# Varying a minibinder against a glutathione-dependent peroxiredoxin

The starting design was a helical, 93-residue minibinder that rested its third and fourth helices against a glutathione-dependent peroxiredoxin from Alphaproteobacteria. All structures and binding effects here were computed, not measured, and may be mistaken.

Target sequence: MINRTIPDVTLKTRVRDEAVGGPNPFRWQDLSVRAEFAGKKVVVFSLPGAFTPTCSNEQCPNFERLYDVFKAAGVDEVYCVSVNDAFVMYQWGKSLGLEKVKLLPDGSGDFTRRMGMLINKDHLGFGMRSWRYAMIVDDNTITHWFEEPGINDTGADSDPYGETMPEKLLAALTGEFTEAA

Starting design: SSALARRHRKELRELERLAEGLPAGPKLILQLAIKLIRKGGNKGVNRAIVALEHYEKNHGDVDEAAAKLVAFFLRELRKERRAWEARGDDPDA

Backbone model:
Amino acid sequence: MINRTIPDVTLKTRVRDEAVGGPNPFRWQDLSVRAEFAGKKVVVFSLPGAFTPTCSNEQCPNFERLYDVFKAAGVDEVYCVSVNDAFVMYQWGKSLGLEKVKLLPDGSGDFTRRMGMLINKDHLGFGMRSWRYAMIVDDNTITHWFEEPGINDTGADSDPYGETMPEKLLAALTGEFTEAA
Amino acid sequence: SSALARRHRKELRELERLAEGLPAGPKLILQLAIKLIRKGGNKGVNRAIVALEHYEKNHGDVDEAAAKLVAFFLRELRKERRAWEARGDDPDA
């Protein structure tokens, strides 16, 4: 994964637009992932799904809590990618009270598939979902890659969470300062 | 290293020593802050303030001696920032 360029993928997102009016002032907006990441150093983490227990209770809140520390370490934005549509991602972000982490809805699974992380979770009734991974991306170039061990399609997994904790990424960013000096 | 880091070398070494005895989370935050203080510049000062404010909010009760040094460095960093802002210096220098 390291030194690979972010795939050229467009996500279907919804954005607030007061010109729409009414109780749901939102419209569809295409988001080019490359344009979103251009000229930025970003943290990206991906997870099996919005509203699922580990994602909701640990992974996403932990990145949210550490957002300002990532900014201090030179990160411009922190993104969560999940194979969920924009309606699901929006409601999930609200339920978590997210203010800083940005949610990227990969409802088609196209970004996750091109990352090589799209797996079958039919044993849970989920369909195709993301394996748990994280990365640091500098102007669309992957500089650091983190994934949970034992990626498979067989349903033989314990839903591991350890190698993709935000502390792993922060340690890499902090080591980067040491090597640069 | 920065003038701030040279001026307070003993305190910075003590904070670094105290950080080694902390749990991984607060340790990493202090290690980052110490590196930013040593790097210096307006950018280093601004980012060090962010890291230490996070530590103070989330880990301020983990170690009393570390908390005192964090408060000390926050005061010194904010003084440095005020001096640069008063001169109209570039915050990204």

From binder helix 3, L28, I29, L32, K35 and L36 covered a largely nonpolar target surface that included V69, A72, A73, A171 and F177. From binder helix 4, R47, V50 and H54 lay along the target helix between R65 and A72. Each design below made one edit to the best design so far, called the parent.

## 1. V50F

The first edit put phenylalanine in place of V50, which sat on helix 4 against the target's D68 and A72. The variant was predicted to bind far less strongly than the parent, so valine stayed. No reliable bound arrangement emerged, possibly because an aromatic ring could not fit where the helices met.

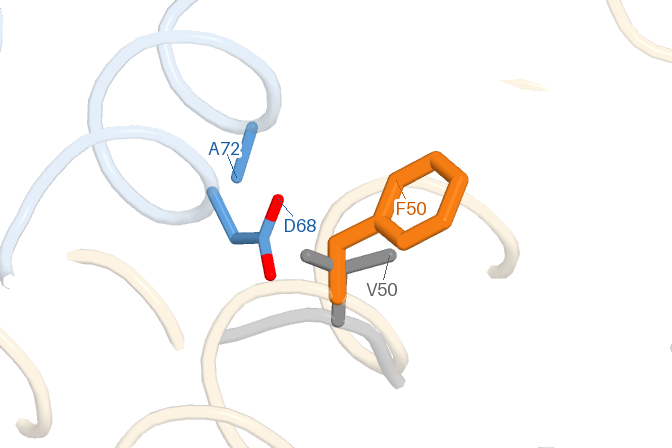
V50F beside target D68 and A72, with the old side chain gray, the new one orange and target residues blue. In every panel, a dashed line is a polar contact in that particular model; some don't hold up in repeat predictions, and the text doesn't count them.

## 2. G25E

G25, on helix 3, had no lasting contact with the target. Glutamate here greatly favored predicted binding, and this design became the parent. E25 formed a salt bridge with the target's R65 and leaned on its L66, so the gain probably came from reaching a positive charge that glycine could not.

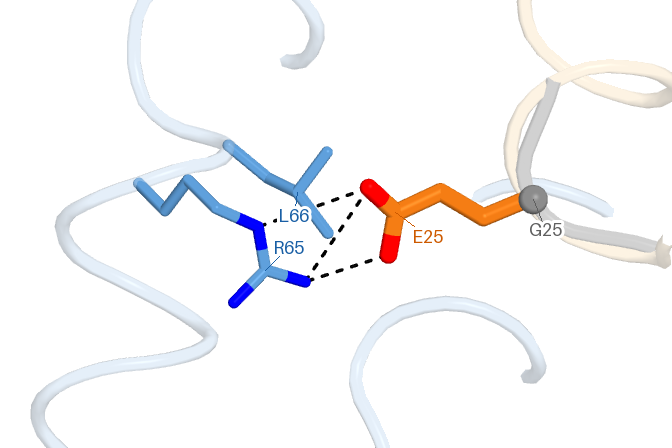
G25E with target R65 and L66.

## 3. Q31L

Q31, on helix 3, only grazed the target's T174. Leucine rendered the modelled binder neither more nor less sticky and was not kept. L31 found no stable partner, suggesting a peripheral position. Elsewhere, binder L28 gained contact with target L170, while binder K35 lost its hydrogen bond to the backbone of target T174.

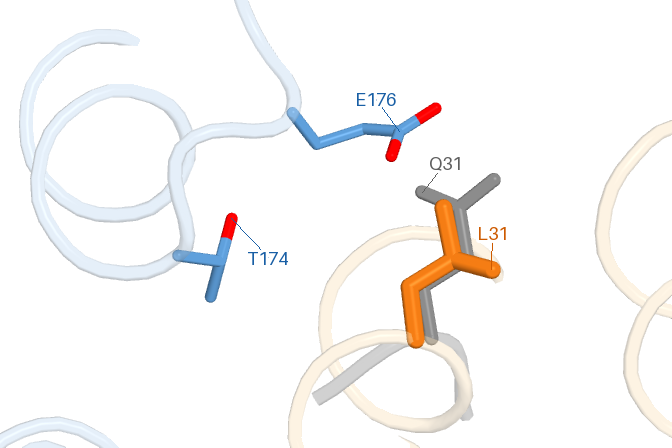
Q31L with target T174 and E176.

## 4. I29N

I29, on helix 3, lay against the target's V69. Under I29N, predicted binding was worse, and isoleucine stayed. Asparagine hardly reached that valine, and its polar amide was probably a poor match for a hydrocarbon surface.

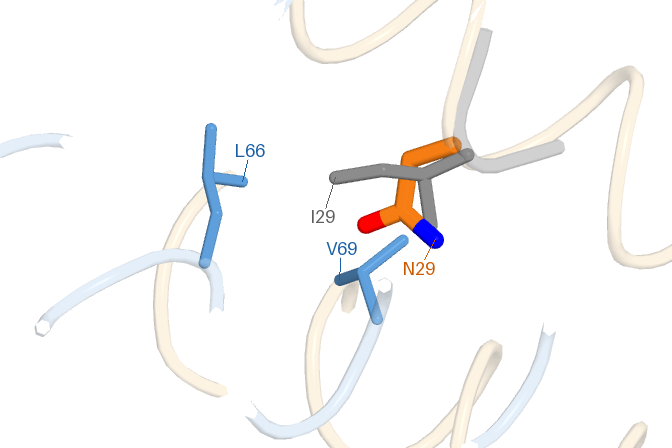
I29N with target L66 and V69.

## 5. S1F

S1, in the binder's opening loop, shared a backbone-to-backbone hydrogen bond with the target's A181. Per the model, S1F probably left recognition intact, and the parent was retained. F1 rested on target A180 and A181 instead, while binder L36 lost contact with target A72. These changes may have offset one another.

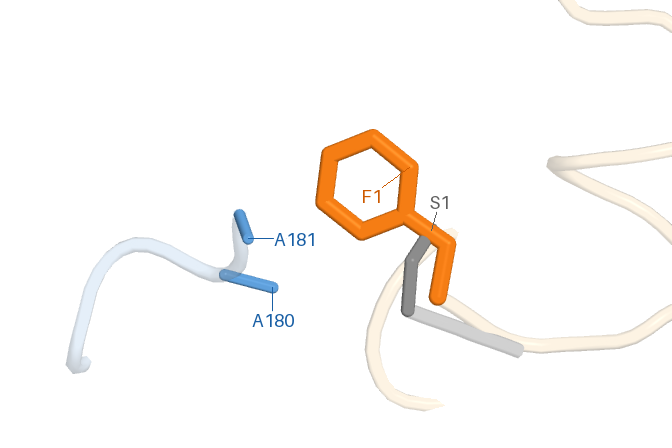
S1F with target A180 and A181.

## 6. L32Y

L32, on helix 3, nestled among the target's A72, A73 and F177. The tyrosine variant seemed, by prediction, to bind far less strongly than the parent and was dropped. It could not be placed on the target with confidence. This nonpolar site probably had little room for a larger, hydroxyl-bearing ring.

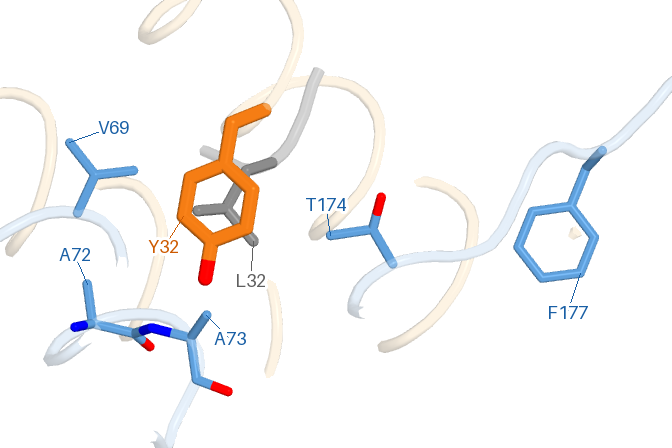
L32Y with target V69, A72, A73, T174 and F177.

## 7. H54N

H54, on helix 4, touched the target's R65, L66 and V69. Asparagine had a roughly neutral influence on predicted binding, so histidine stayed. N54 still touched target V69 and hydrogen-bonded to the backbone of target R65. Binder L28, I29 and N58 gained contacts while L36 lost contact with target A72, so small adjustments may have compensated for the missing ring.

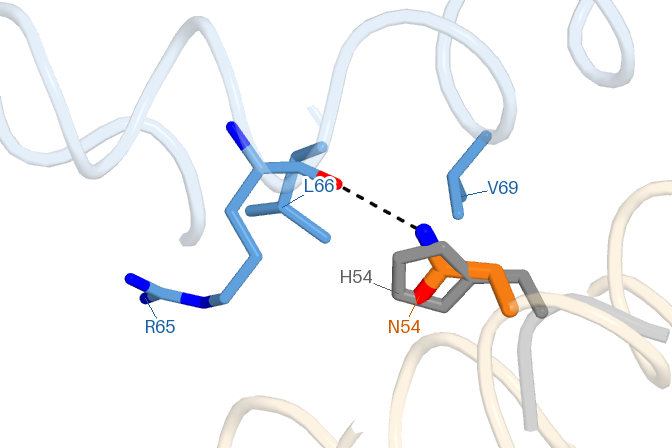
H54N with target R65, L66 and V69.

## 8. E25F

The parent's E25 paired with the target's R65 and touched its L66. Phenylalanine made the binder far less sticky in the prediction and was discarded. F25 lay against target L66 and E167, but the salt bridge was gone, as were binder K35's hydrogen bond to target T174 and binder H54's contact with target R65. Nonpolar contact apparently could not replace the charge pair.

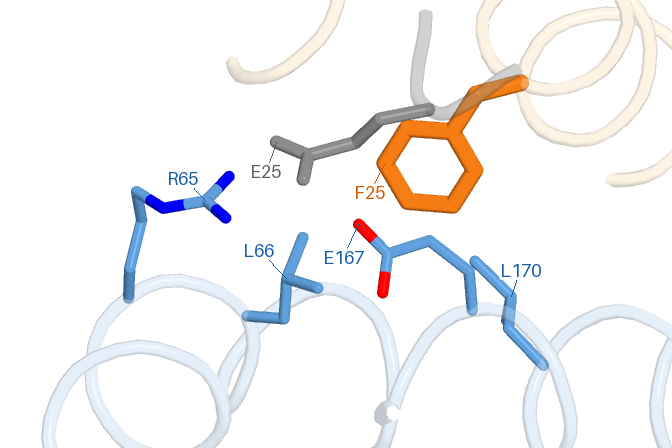
E25F with target R65, L66, E167 and L170.

## 9. L32P

Proline replaced L32, the helix 3 residue seated against the target's A72, A73 and F177. Under this edit, computed binding was far worse, and leucine stayed. No convincing complex formed. Proline lacks both leucine's reach and a backbone amide hydrogen, so it may have left a gap and distorted the helix.

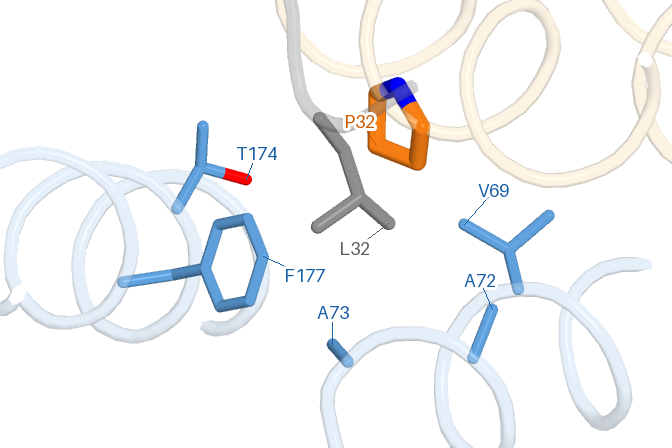
L32P with target V69, A72, A73, T174 and F177.

## 10. E25D

This edit shortened E25, the partner of target R65 and L66, by one methylene while keeping its charge. Per the model, it probably impaired recognition severely, so glutamate stayed. The variant's position on the target was uncertain. Charge alone seemed insufficient, perhaps because the salt bridge needed glutamate's length.

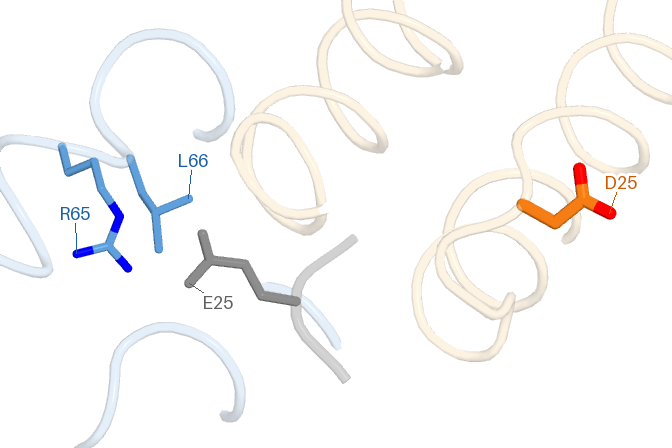
E25D, laid onto the parent's pose, with target R65 and L66.

## 11. L28K

L28, on helix 3, rested on the target's E167 and A171. The lysine variant was predicted to bind far less strongly than the parent and was set aside. K28 touched target E167, L170 and A171 but made no salt bridge. Binder I29 and K39 gained contacts, whereas binder L32 lost target A72 and binder K35 lost its hydrogen bond to target T174. The cost of partly burying a charge probably outweighed any added packing.

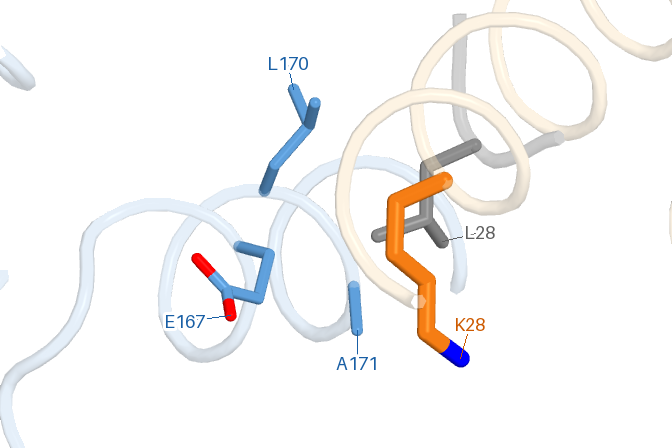
L28K with target E167, L170 and A171.

## 12. N58Y

N58, on helix 4, only brushed the target's R65. Tyrosine here favored predicted binding, and G25E/N58Y became the parent. Y58 settled against that arginine, probably because its broad ring offered a surface that the short asparagine could not.

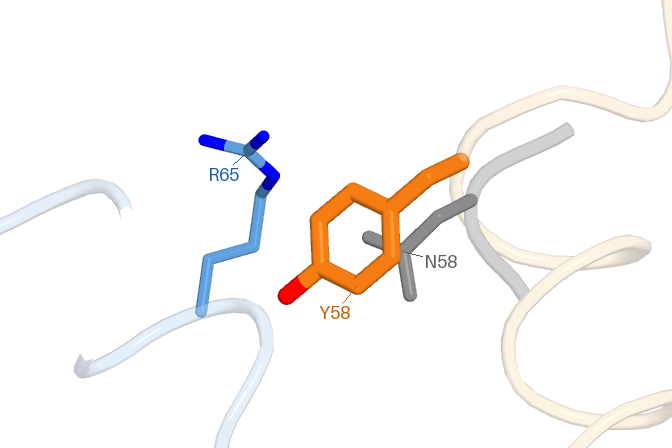
N58Y with target R65.

## 13. H54Q

H54, a helical turn from the binder's new tyrosine, touched the target's R65, L66 and V69. Glutamine rendered the modelled binder less sticky and was not kept. Q54 hydrogen-bonded to target D68 and still touched V69, but left R65 and L66. Histidine and, in the earlier parent, asparagine both engaged target R65, so losing that contact may have mattered.

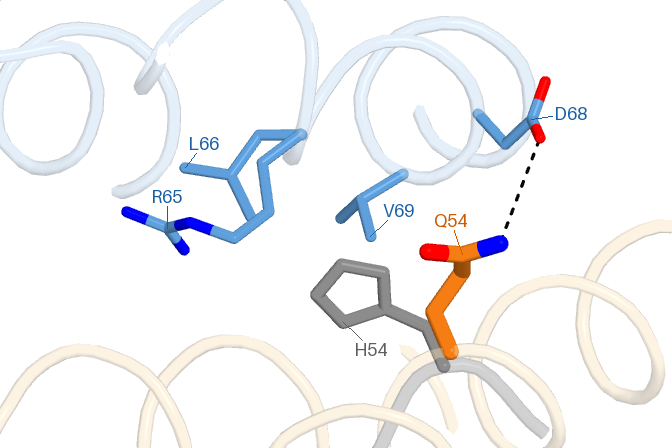
H54Q with target R65, L66, D68 and V69.

## 14. F73L

F73, on binder helix 5, made no persistent contact with the target. Under F73L, predicted binding was essentially unaffected, and the parent stood. Leucine made none either, as would be expected away from the interface.

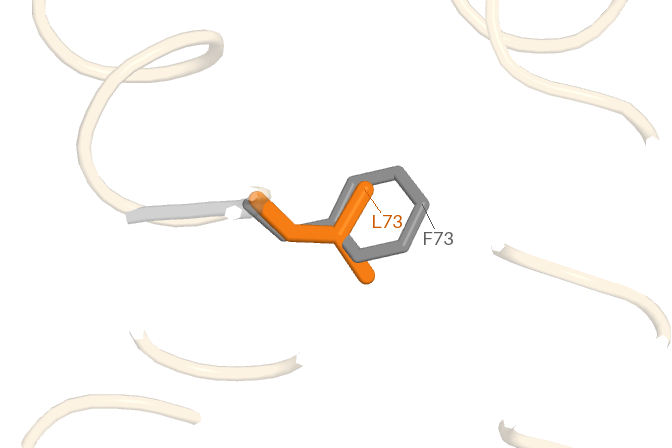
F73L, with no target residue close enough to be drawn.

## 15. L28V

In the current parent, L28 touched the target's E167, L170 and A171. Per the model, valine probably enhanced recognition, and G25E/L28V/N58Y became the parent. V28 touched the same residues, so the contacts did not explain the gain. A smaller side chain that remained nonpolar may simply have fitted more comfortably.

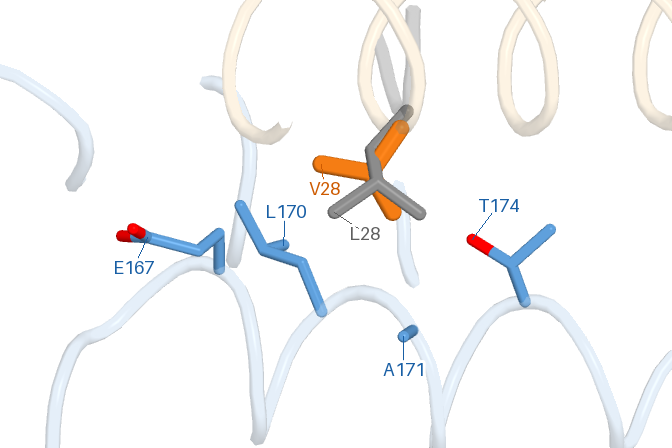
L28V with target E167, L170, A171 and T174.

## 16. L32D

L32 now lay against the target's A73 and F177. The aspartate variant appeared in the prediction to bind far less strongly than the parent and was dropped. No dependable binding geometry was found. A short, charged side chain would probably give up water here without gaining a polar partner.

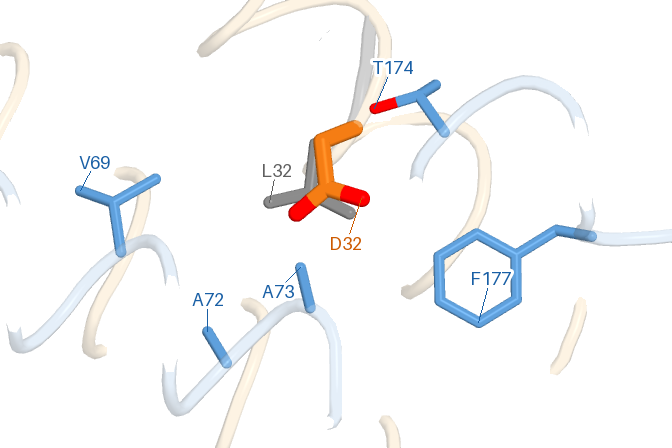
L32D, laid onto the parent's pose, with target V69, A72, A73, T174 and F177.

## 17. L32Y

Tyrosine again replaced L32 beside the target's A73 and F177, this time in a binder carrying V28 and Y58. The edit strongly disfavored predicted binding, and leucine stayed. Once more the complex was poorly defined, suggesting that a smaller residue one turn away had not made room for the ring.

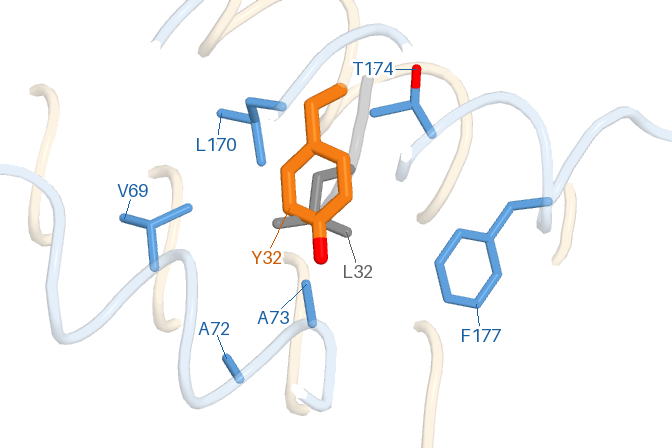
L32Y with target V69, A72, A73, L170, T174 and F177.

## 18. I29R

In this parent, I29 made only glancing contact with the target's L66 and V69. Arginine left the modelled binder far less sticky and was not kept. The variant had no trustworthy placement on the target. Together with I29N, this suggested that the position needed a nonpolar side chain, however light its contacts looked.

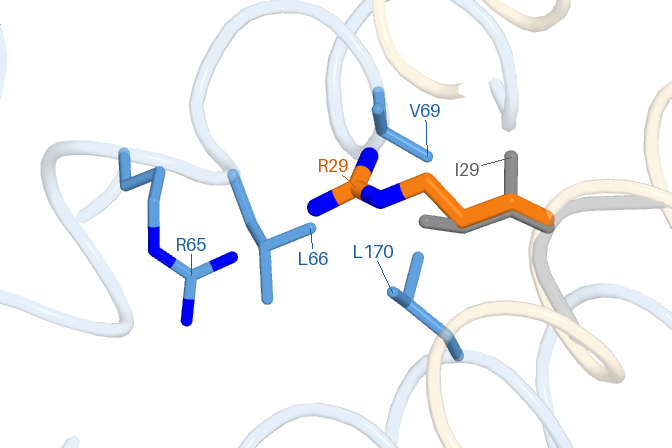
I29R, laid onto the parent's pose, with target R65, L66, V69 and L170.

## The final design and what the target wants

The best design was G25E/L28V/N58Y. It was predicted to bind far better than the start, with a confidently modelled interface.

Final design: SSALARRHRKELRELERLAEGLPAEPKVILQLAIKLIRKGGNKGVNRAIVALEHYEKYHGDVDEAAAKLVAFFLRELRKERRAWEARGDDPDA

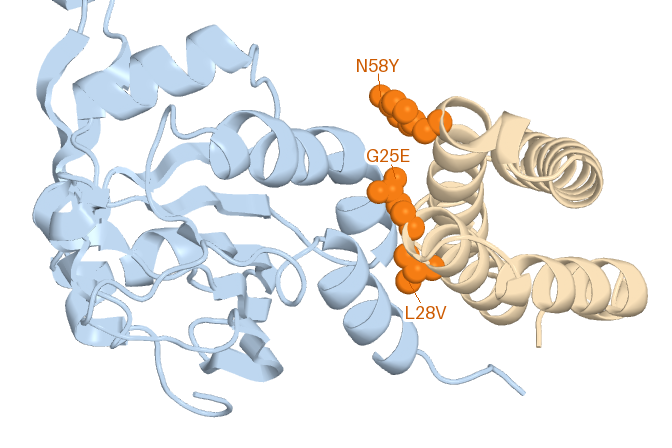
The whole final complex, with the target pale blue, the binder pale orange and side chains that differ from the start as orange spheres.

The predictions favored an aliphatic core on binder helix 3: valine at 28 against target L170 and A171, isoleucine at 29 near target V69, and leucine at 32 against target A73 and F177. Around the target's R65, they favored a binder with glutamate at 25 for a salt bridge, tyrosine at 58 for packing, and histidine at 54, where asparagine did about as well in an earlier parent. Binder K35, L36 and R47 added contacts, and binder R38 formed a salt bridge with target E179, but these positions were never varied. The edits at binder positions 1, 31 and 73 made little difference.

The predictions disfavored polar or charged replacements in the binder's core, proline at 32, aromatic bulk in place of L32 or V50, glutamine at 54, and the loss of either charge or length at 25. Overall, they favored compact nonpolar side chains where the helices met, flanked by longer ones that could reach the target's R65.